Student: The surface this antibody Fv covers is a loop and the helices beside it, on a helix-turn-helix protein from Comamonas.

Target: MIETPFQKHSDTSRSAAEAIADVAHTFKAKVLDAIQKAGVHGMTDEECARQLLLDPNTQRPRRVKLVEEKLVVDSGQRRKTLGGRNAIVWVSAQFKGNA

Starting design: VH: EVQLQESGPSLVKPSQTLSLTCSVTGDTSTEPYWSWIRKFPGNKLEYMGYINIIDYTDYHPSLKSRISITRDTSKNQYYLQLNSVTTEDTATYYCASQSLSVWGAGTTVTVSS VL: DIVLTQSPATLSVTPGDSVSLSCRASQSVNRRLHWYQQKSHESPRLLIKYASELVSGIPSRFSGSGSGTDFTLSINSVETEDFGMYFCQQDRGPIDTFGGGTKLEIK

Backbone model:
Amino acid sequence: MIETPFQKHSDTSRSAAEAIADVAHTFKAKVLDAIQKAGVHGMTDEECARQLLLDPNTQRPRRVKLVEEKLVVDSGQRRKTLGGRNAIVWVSAQFKGNA
Amino acid sequence: EVQLQESGPSLVKPSQTLSLTCSVTGDTSTEPYWSWIRKFPGNKLEYMGYINIIDYTDYHPSLKSRISITRDTSKNQYYLQLNSVTTEDTATYYCASQSLSVWGAGTTVTVSS
Amino acid sequence: DIVLTQSPATLSVTPGDSVSLSCRASQSVNRRLHWYQQKSHESPRLLIKYASELVSGIPSRFSGSGSGTDFTLSINSVETEDFGMYFCQQDRGPIDTFGGGTKLEIK
Repeated sequence: MIETPFQKHSDTSRSAAEAIADVAHTFKAKVLDAIQKAGVHGMTDEECARQLLLDPNTQRPRRVKLVEEKLVVDSGQRRKTLGGRNAIVWVSAQFKGNA
Repeated sequence: EVQLQESGPSLVKPSQTLSLTCSVTGDTSTEPYWSWIRKFPGNKLEYMGYINIIDYTDYHPSLKSRISITRDTSKNQYYLQLNSVTTEDTATYYCASQSLSVWGAGTTVTVSS
Repeated sequence: DIVLTQSPATLSVTPGDSVSLSCRASQSVNRRLHWYQQKSHESPRLLIKYASELVSGIPSRFSGSGSGTDFTLSINSVETEDFGMYFCQQDRGPIDTFGGGTKLEIK
């Protein structure tokens, strides 16, 4: 998914922290879009990271933030990771109770 | 930062519908959802529910049959509707930003005949 | 619902005393426990989030600790402006819940 178009192009005076925050916000949008498109089937963190070609340490914090923002919720379903552990299946909030 | 202000009637009769408005000012661009909370006499707080930026709502289980939270994004207003009120709905009602980080001033509603 | 039990219900102290307020959850909330202050005629103010993160603008005499089911809000050297109600709140469960509150009052 693409960055938001409102991002002000930095001059060289923008801090590194502001630039990192802009990139993190963009990844949050990509994670949300993937989970929304998964509908009632939803996504585990592993599935989402694999589909988006993101490192787990990049994907998971964005999903945590989306849960804090009440845009993504636990579906109540579980799916196995490649390692055989049960993982939460995440859905976009409008699909809660439909999974 | 955001600022919130609740408004509506201070007195409602039993069996009527309580309708409140939360008016929000300031930069709302980063706010993903808005909550309603009430405080009963005796200092008991109850989380009532929320509405997010895609109009998804979720409510306290004891209120689901009679509560509705809606919004008008063009006005930055968020609405609480509570049907069939009883005297046990007498409380101070608050709206709040994400994670209950910023609260409105609160509005006290008495349900009485 | 996750029940939060706060104790004591009332705590009477003299300015300058150091105090601790307890919040116990009926089941684990991990670190998703937050503390609020509410003074008379004011709305609640968030003090501590995620058990121990002090909110910007809150005096450093406030601190929080704990995880799981047992949590503590500490005030080092209480000031006159600190008197009022203190609530804990959890957002781990499907519905947020609040503790019953601790009233901090002048002795």

Tutor: All structures and binding effects here are computed, not measured. H: and L: mark the binder's heavy and light chains, each numbered sequentially; unprefixed residues are the target's. The site centres on Glu68, Glu69, Lys70 and Leu71, with Ala93 and Gln94 nearby.

Student: H:Pro32 rests on Glu69 and H:Tyr50 on Lys70, while H:Asn52 touches Leu71 and hydrogen-bonds to Lys70's backbone. Would H:P32I + H:Y50R + H:N52R be worth keeping?

Tutor: No, predicted binding declines sharply, and no reliable pose emerges. Two arginines near Lys70 may repel it, and the backbone hydrogen bond is at risk.

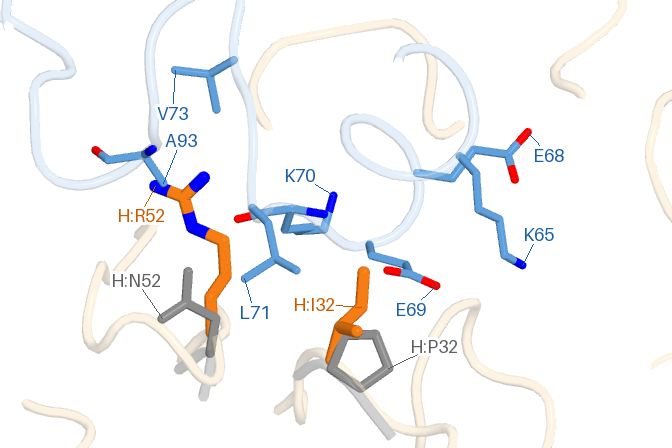
H:P32I and H:N52R near Glu69, Lys70 and Leu71 on the earlier pose, with old side chains gray, new ones orange and target residues blue. Here and below, any dashes link polar atoms that lie close in one sampled model; a bond that most other predictions lack is treated as absent in the text.

Student: H:Tyr33 lies against Glu69 and Lys70, H:Asp58 forms a salt bridge with Lys96, and L:Arg32 grazes Glu68. What's H:Y33E + H:D58Y + L:R32N likely to do to predicted binding?

Tutor: Likely diminish it greatly. The pose is uncertain, but trading an aromatic ring for an acid beside two glutamates could hurt, as could removing the salt bridge.

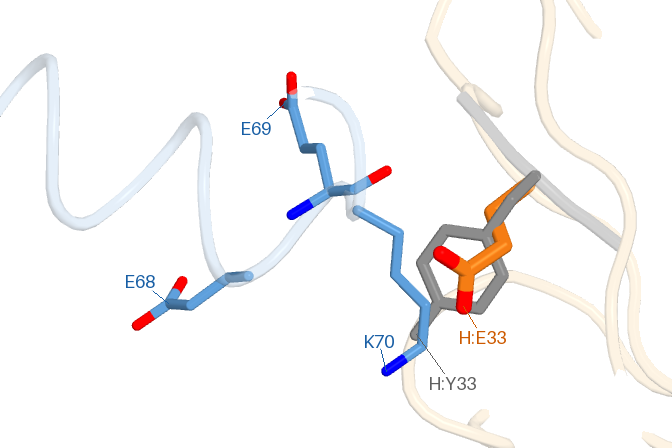
H:Y33E beside Glu68, Glu69 and Lys70, on the earlier pose.

Student: Suppose someone swapped in H:Y33W + H:Y56W, replacing the tyrosines on Glu69 and Lys70 and on Ala93 and Gln94. Would that be an upgrade?

Tutor: No, a large predicted downgrade, with no dependable placement. Both remain aromatic, so perhaps tryptophan is too bulky for at least one spot.

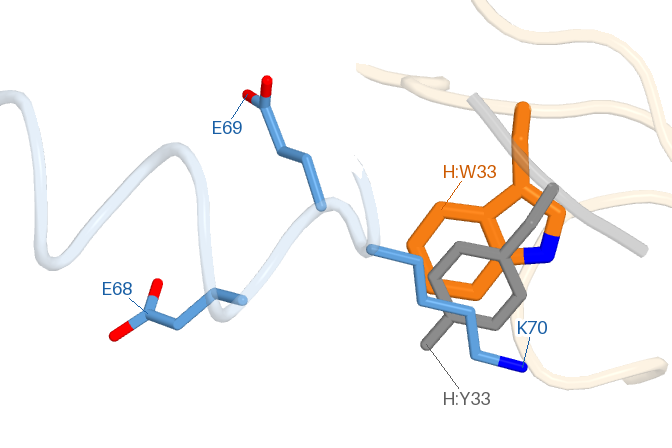
H:Y33W beside Glu68, Glu69 and Lys70.

Student: H:Ile54 only brushes Ser92 and Gln94, and H:Gln98 brushes Glu69. Is H:I54S + H:Q98Y worth synthesizing, going by predicted binding?

Tutor: No, it is predicted to bind worse. Its pose is unsettled, and such faint starting contacts explain little.

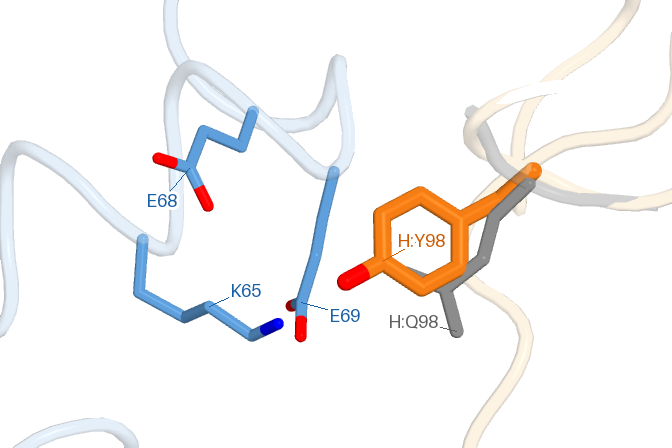
H:Q98Y near Lys65, Glu68 and Glu69, on the earlier pose.

Student: H:Y33D + H:N52R + H:Q98A replaces the ring on Glu69 and Lys70, the backbone hydrogen bond donor and the glutamine near Glu69. Would it be expected to bind less well than the running best?

Tutor: Yes, less well in the prediction, with no trustworthy pose. An acid at H:33 and arginine at H:52 each appeared in earlier losses, though neither is isolated.

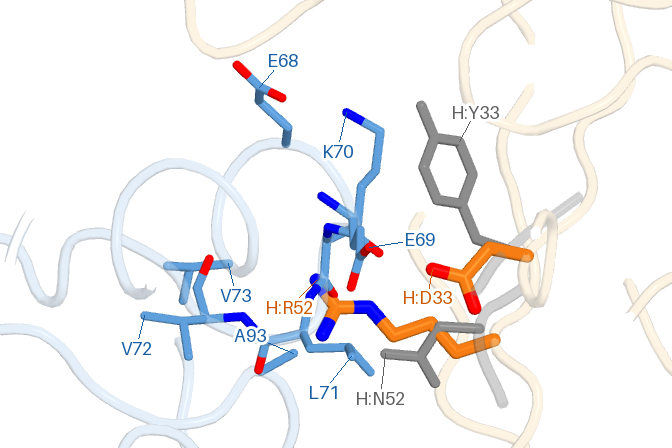
H:N52R and H:Y33D around Glu69, Lys70 and Leu71, on the earlier pose.

Student: H:Y50H + H:Y56L + L:Y50L replaces tyrosines that respectively touch Lys70, cover Ala93 and Gln94, and hydrogen-bond to Glu68. Does it show enhanced computed affinity?

Tutor: No, predicted affinity is diminished, and the placement is doubtful. Leucine cannot supply that hydrogen bond, and the smaller side chains may cover the target less well.

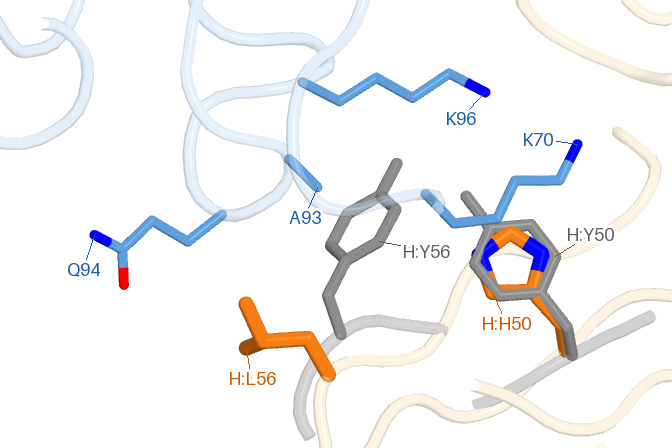
H:Y56L and H:Y50H near Lys70, Ala93, Gln94 and Lys96.

Student: H:Tyr33 and H:Tyr50 both meet Lys70, and H:Ile53 sits on Leu71. If H:Y33I + H:Y50F + H:I53L were adopted, would it be worth keeping?

Tutor: No, computed binding declines, without a convincing pose. Every variant replacing H:Tyr33 has lost, suggesting its ring fits well, but other substitutions always came along.

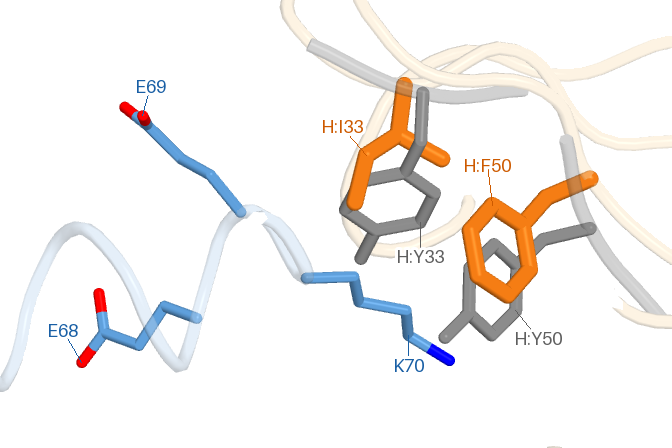
H:Y33I and H:Y50F beside Glu68, Glu69 and Lys70.

Student: H:Pro32 contacts Glu69, and H:Ile54 hardly reaches Ser92 and Gln94. What's H:P32A + H:I54F likely to do to modelled binding?

Tutor: Likely enhance it, so this becomes the running best. The pose shifts: H:Ala32 touches Glu69 and Leu71, and H:Phe54 reaches Ala16, Ile20, Leu71 and Gln94. The H:Asp58 salt bridge with Lys96 disappears. Burying a ring against mostly nonpolar residues plausibly outweighs that, though alanine may also contribute.

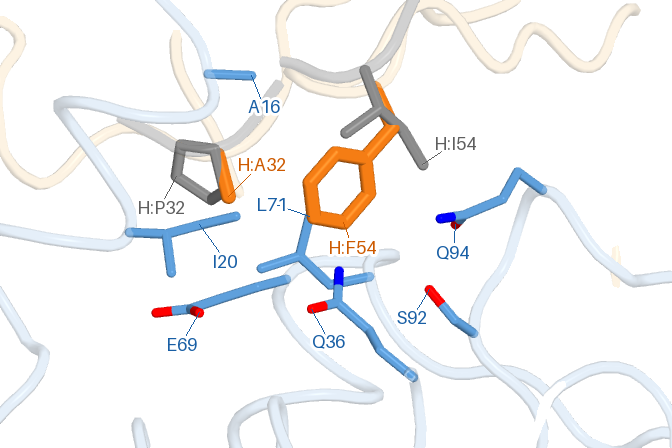
H:I54F and H:P32A near Ala16, Ile20, Glu69, Leu71 and Gln94, with the old binder on the new pose.

Student: Suppose someone swapped in H:F54L + L:R32Y, replacing that ring and the arginine grazing Glu68. An upgrade?

Tutor: No, more of a wash in the prediction, so the running best stays. The pose moves, H:Leu54 retains only Leu71, and L:Tyr32 just skims Glu68. The H:Asp58 salt bridge returns, perhaps offsetting the lost packing.

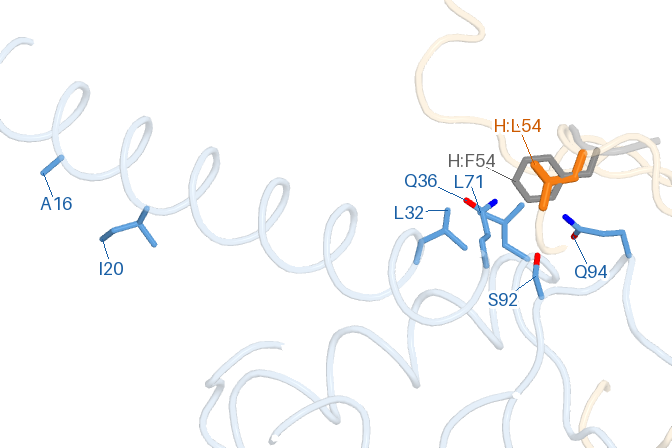
H:F54L near Ala16, Ile20, Leu71 and Gln94.

Student: H:F54I + H:Y56L + L:R32H changes those same residues, plus the tyrosine on Ala93 and Gln94. Is it worth synthesizing?

Tutor: No, it is expected to bind worse. In a shifted pose, H:Leu56 keeps Ala93 and Gln94, but H:Ile54 scarcely meets Gln94 and L:His32 has no stable contact. Losing the nonpolar packing at H:54, with no salt bridge regained, may be the cost.

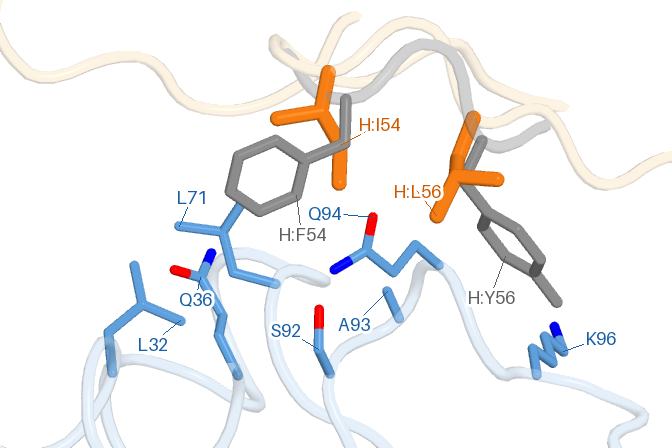
H:F54I and H:Y56L near Leu71, Ala93 and Gln94.

Student: H:Ser29 now touches Arg14, H:Tyr50 lies on Lys70, and H:Phe54 covers Leu71 and its neighbours. Would H:S29G + H:Y50R + H:F54L be predicted to bind less well than the running best?

Tutor: Yes, it is expected to bind far less well, and its pose is unreliable. H:F54L was tolerated before, whereas both variants with H:Y50R fall steeply, making a positive charge beside Lys70 a suspect.

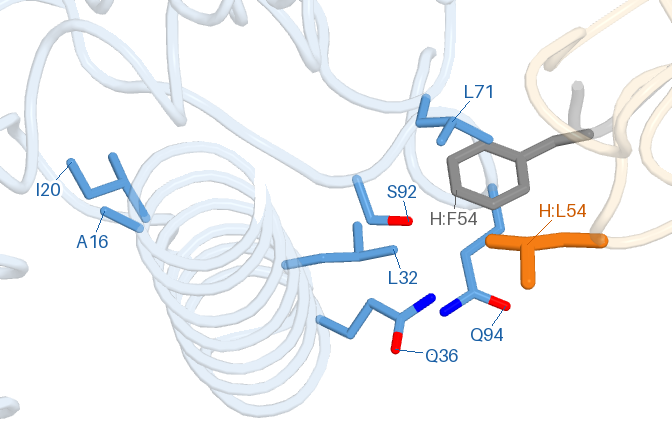
H:F54L near Ile20, Leu32, Leu71 and Gln94.

Student: Does H:Y50F alone, changing the tyrosine on Lys70, show enhanced modelled affinity?

Tutor: Yes, predicted affinity is enhanced, and it carries forward. Phenylalanine still lies on Lys70. A ring suits lysine's long hydrocarbon stem, and the hydroxyl may have been buried without a partner. The earlier loss involving H:Y50F probably reflects its companions or the different background.

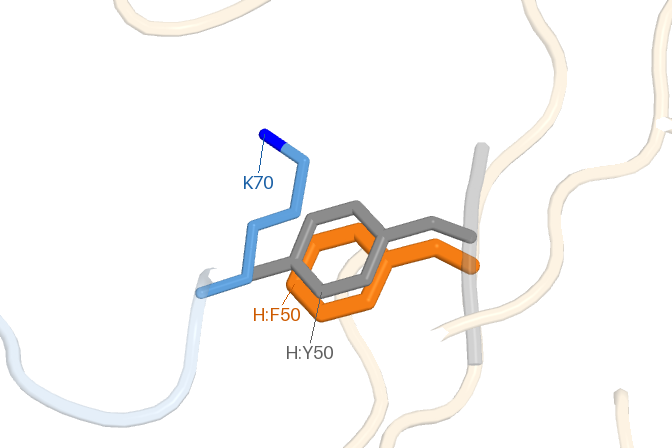
H:Y50F beside Lys70.

Student: At this point H:Tyr56 touches Ala93, Gln94 and Lys96, L:Asn30 has no lasting contact, and L:Tyr50 only grazes Glu68. Would H:Y56V + L:N30G + L:Y50H be worth keeping?

Tutor: Yes, modelled binding improves, and all three are kept. H:Val56 retains Ala93 and Gln94, L:Gly30 stays clear, and L:His50 hydrogen-bonds to Glu68. L:Asp96 gains a salt bridge with Lys70, while H:Phe54 loses a contact it had with Gln36. The new polar pairings may help, but credit can't be assigned.

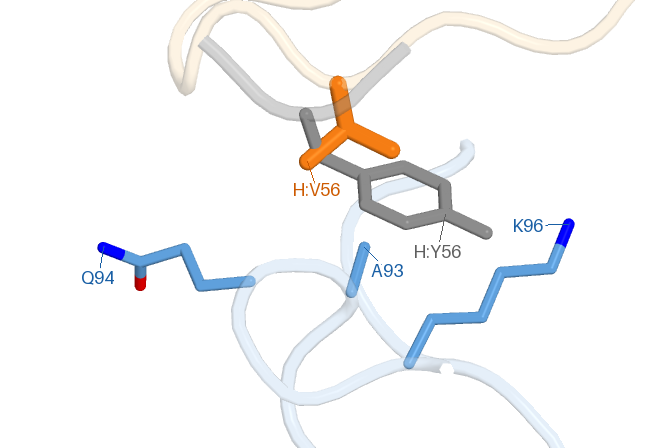
H:Y56V beside Ala93, Gln94 and Lys96.

Student: H:Gln98 brushes Glu69, and L:Arg32 now lies against Glu68. What's H:Q98S + L:R32K likely to do to computed binding?

Tutor: Likely nothing, so the running best stands. H:Ser98 makes no steady contact, and L:Lys32 forms a salt bridge with Glu68. Swapping one positive side chain for another presumably changes little.

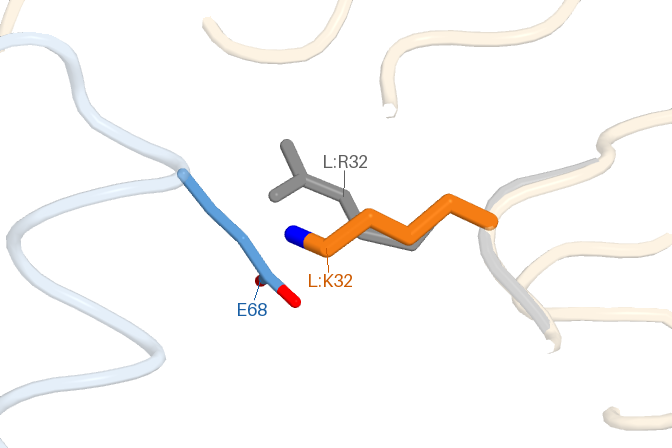
L:R32K beside Glu68, with the old binder on the new pose.

Student: Suppose someone swapped in H:D55G + H:Q98S + L:R92K. H:Asp55 and L:Arg92 have no consistent target contact, and H:Gln98 skims Glu69. Would that be an upgrade?

Tutor: Yes, a predicted upgrade, and all three carry forward. None of the new residues touches the target steadily, so contacts don't explain it. Glycine might let the loop bearing H:Phe54 settle more easily.

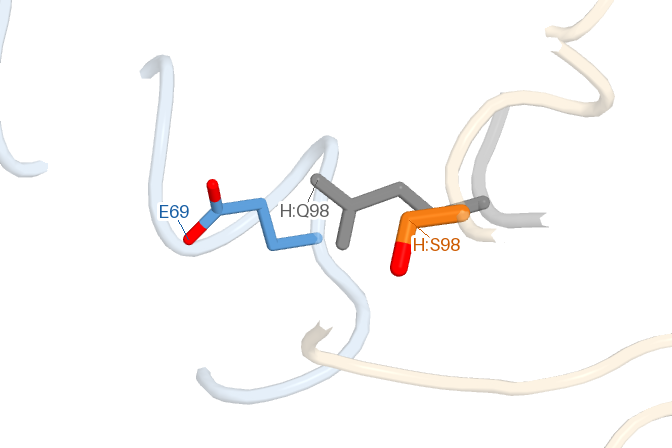
H:Q98S near Glu69.

Student: Which design comes out best overall?

Tutor: That last variant, predicted to bind far better than the start, with a confidently modelled interface.

Final design: VH: EVQLQESGPSLVKPSQTLSLTCSVTGDTSTEAYWSWIRKFPGNKLEYMGFINIFGVTDYHPSLKSRISITRDTSKNQYYLQLNSVTTEDTATYYCASSSLSVWGAGTTVTVSS VL: DIVLTQSPATLSVTPGDSVSLSCRASQSVGRRLHWYQQKSHESPRLLIKHASELVSGIPSRFSGSGSGTDFTLSINSVETEDFGMYFCQQDKGPIDTFGGGTKLEIK

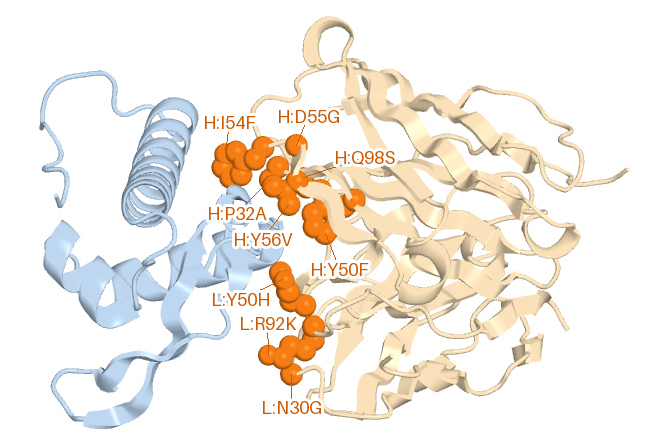
The final complex, with the target pale blue, the binder pale orange and side chains differing from the start as orange spheres.

Student: What does this target want from a binder?

Tutor: The predictions favor close packing along Glu69, Lys70 and Leu71. That means alanine at H:32, tyrosine at H:33, phenylalanine at H:50, isoleucine at H:53, and asparagine at H:52 to hydrogen-bond to Lys70's backbone. They favor a large nonpolar side chain at H:54, where phenylalanine ends up against Leu32, Gln36, Leu71 and Gln94. Valine suffices at H:56, over Ala93 and Gln94.

At the edge, L:Arg32 forms a salt bridge with Glu68, and lysine looks comparable. The L:His50 and L:Asp96 pairings are not among the final contacts, so they are less certain.

The predictions lean against arginine at H:50 or H:52, acids at H:33, and tryptophan at H:33 and H:56 together, although each warning comes from variants with several substitutions.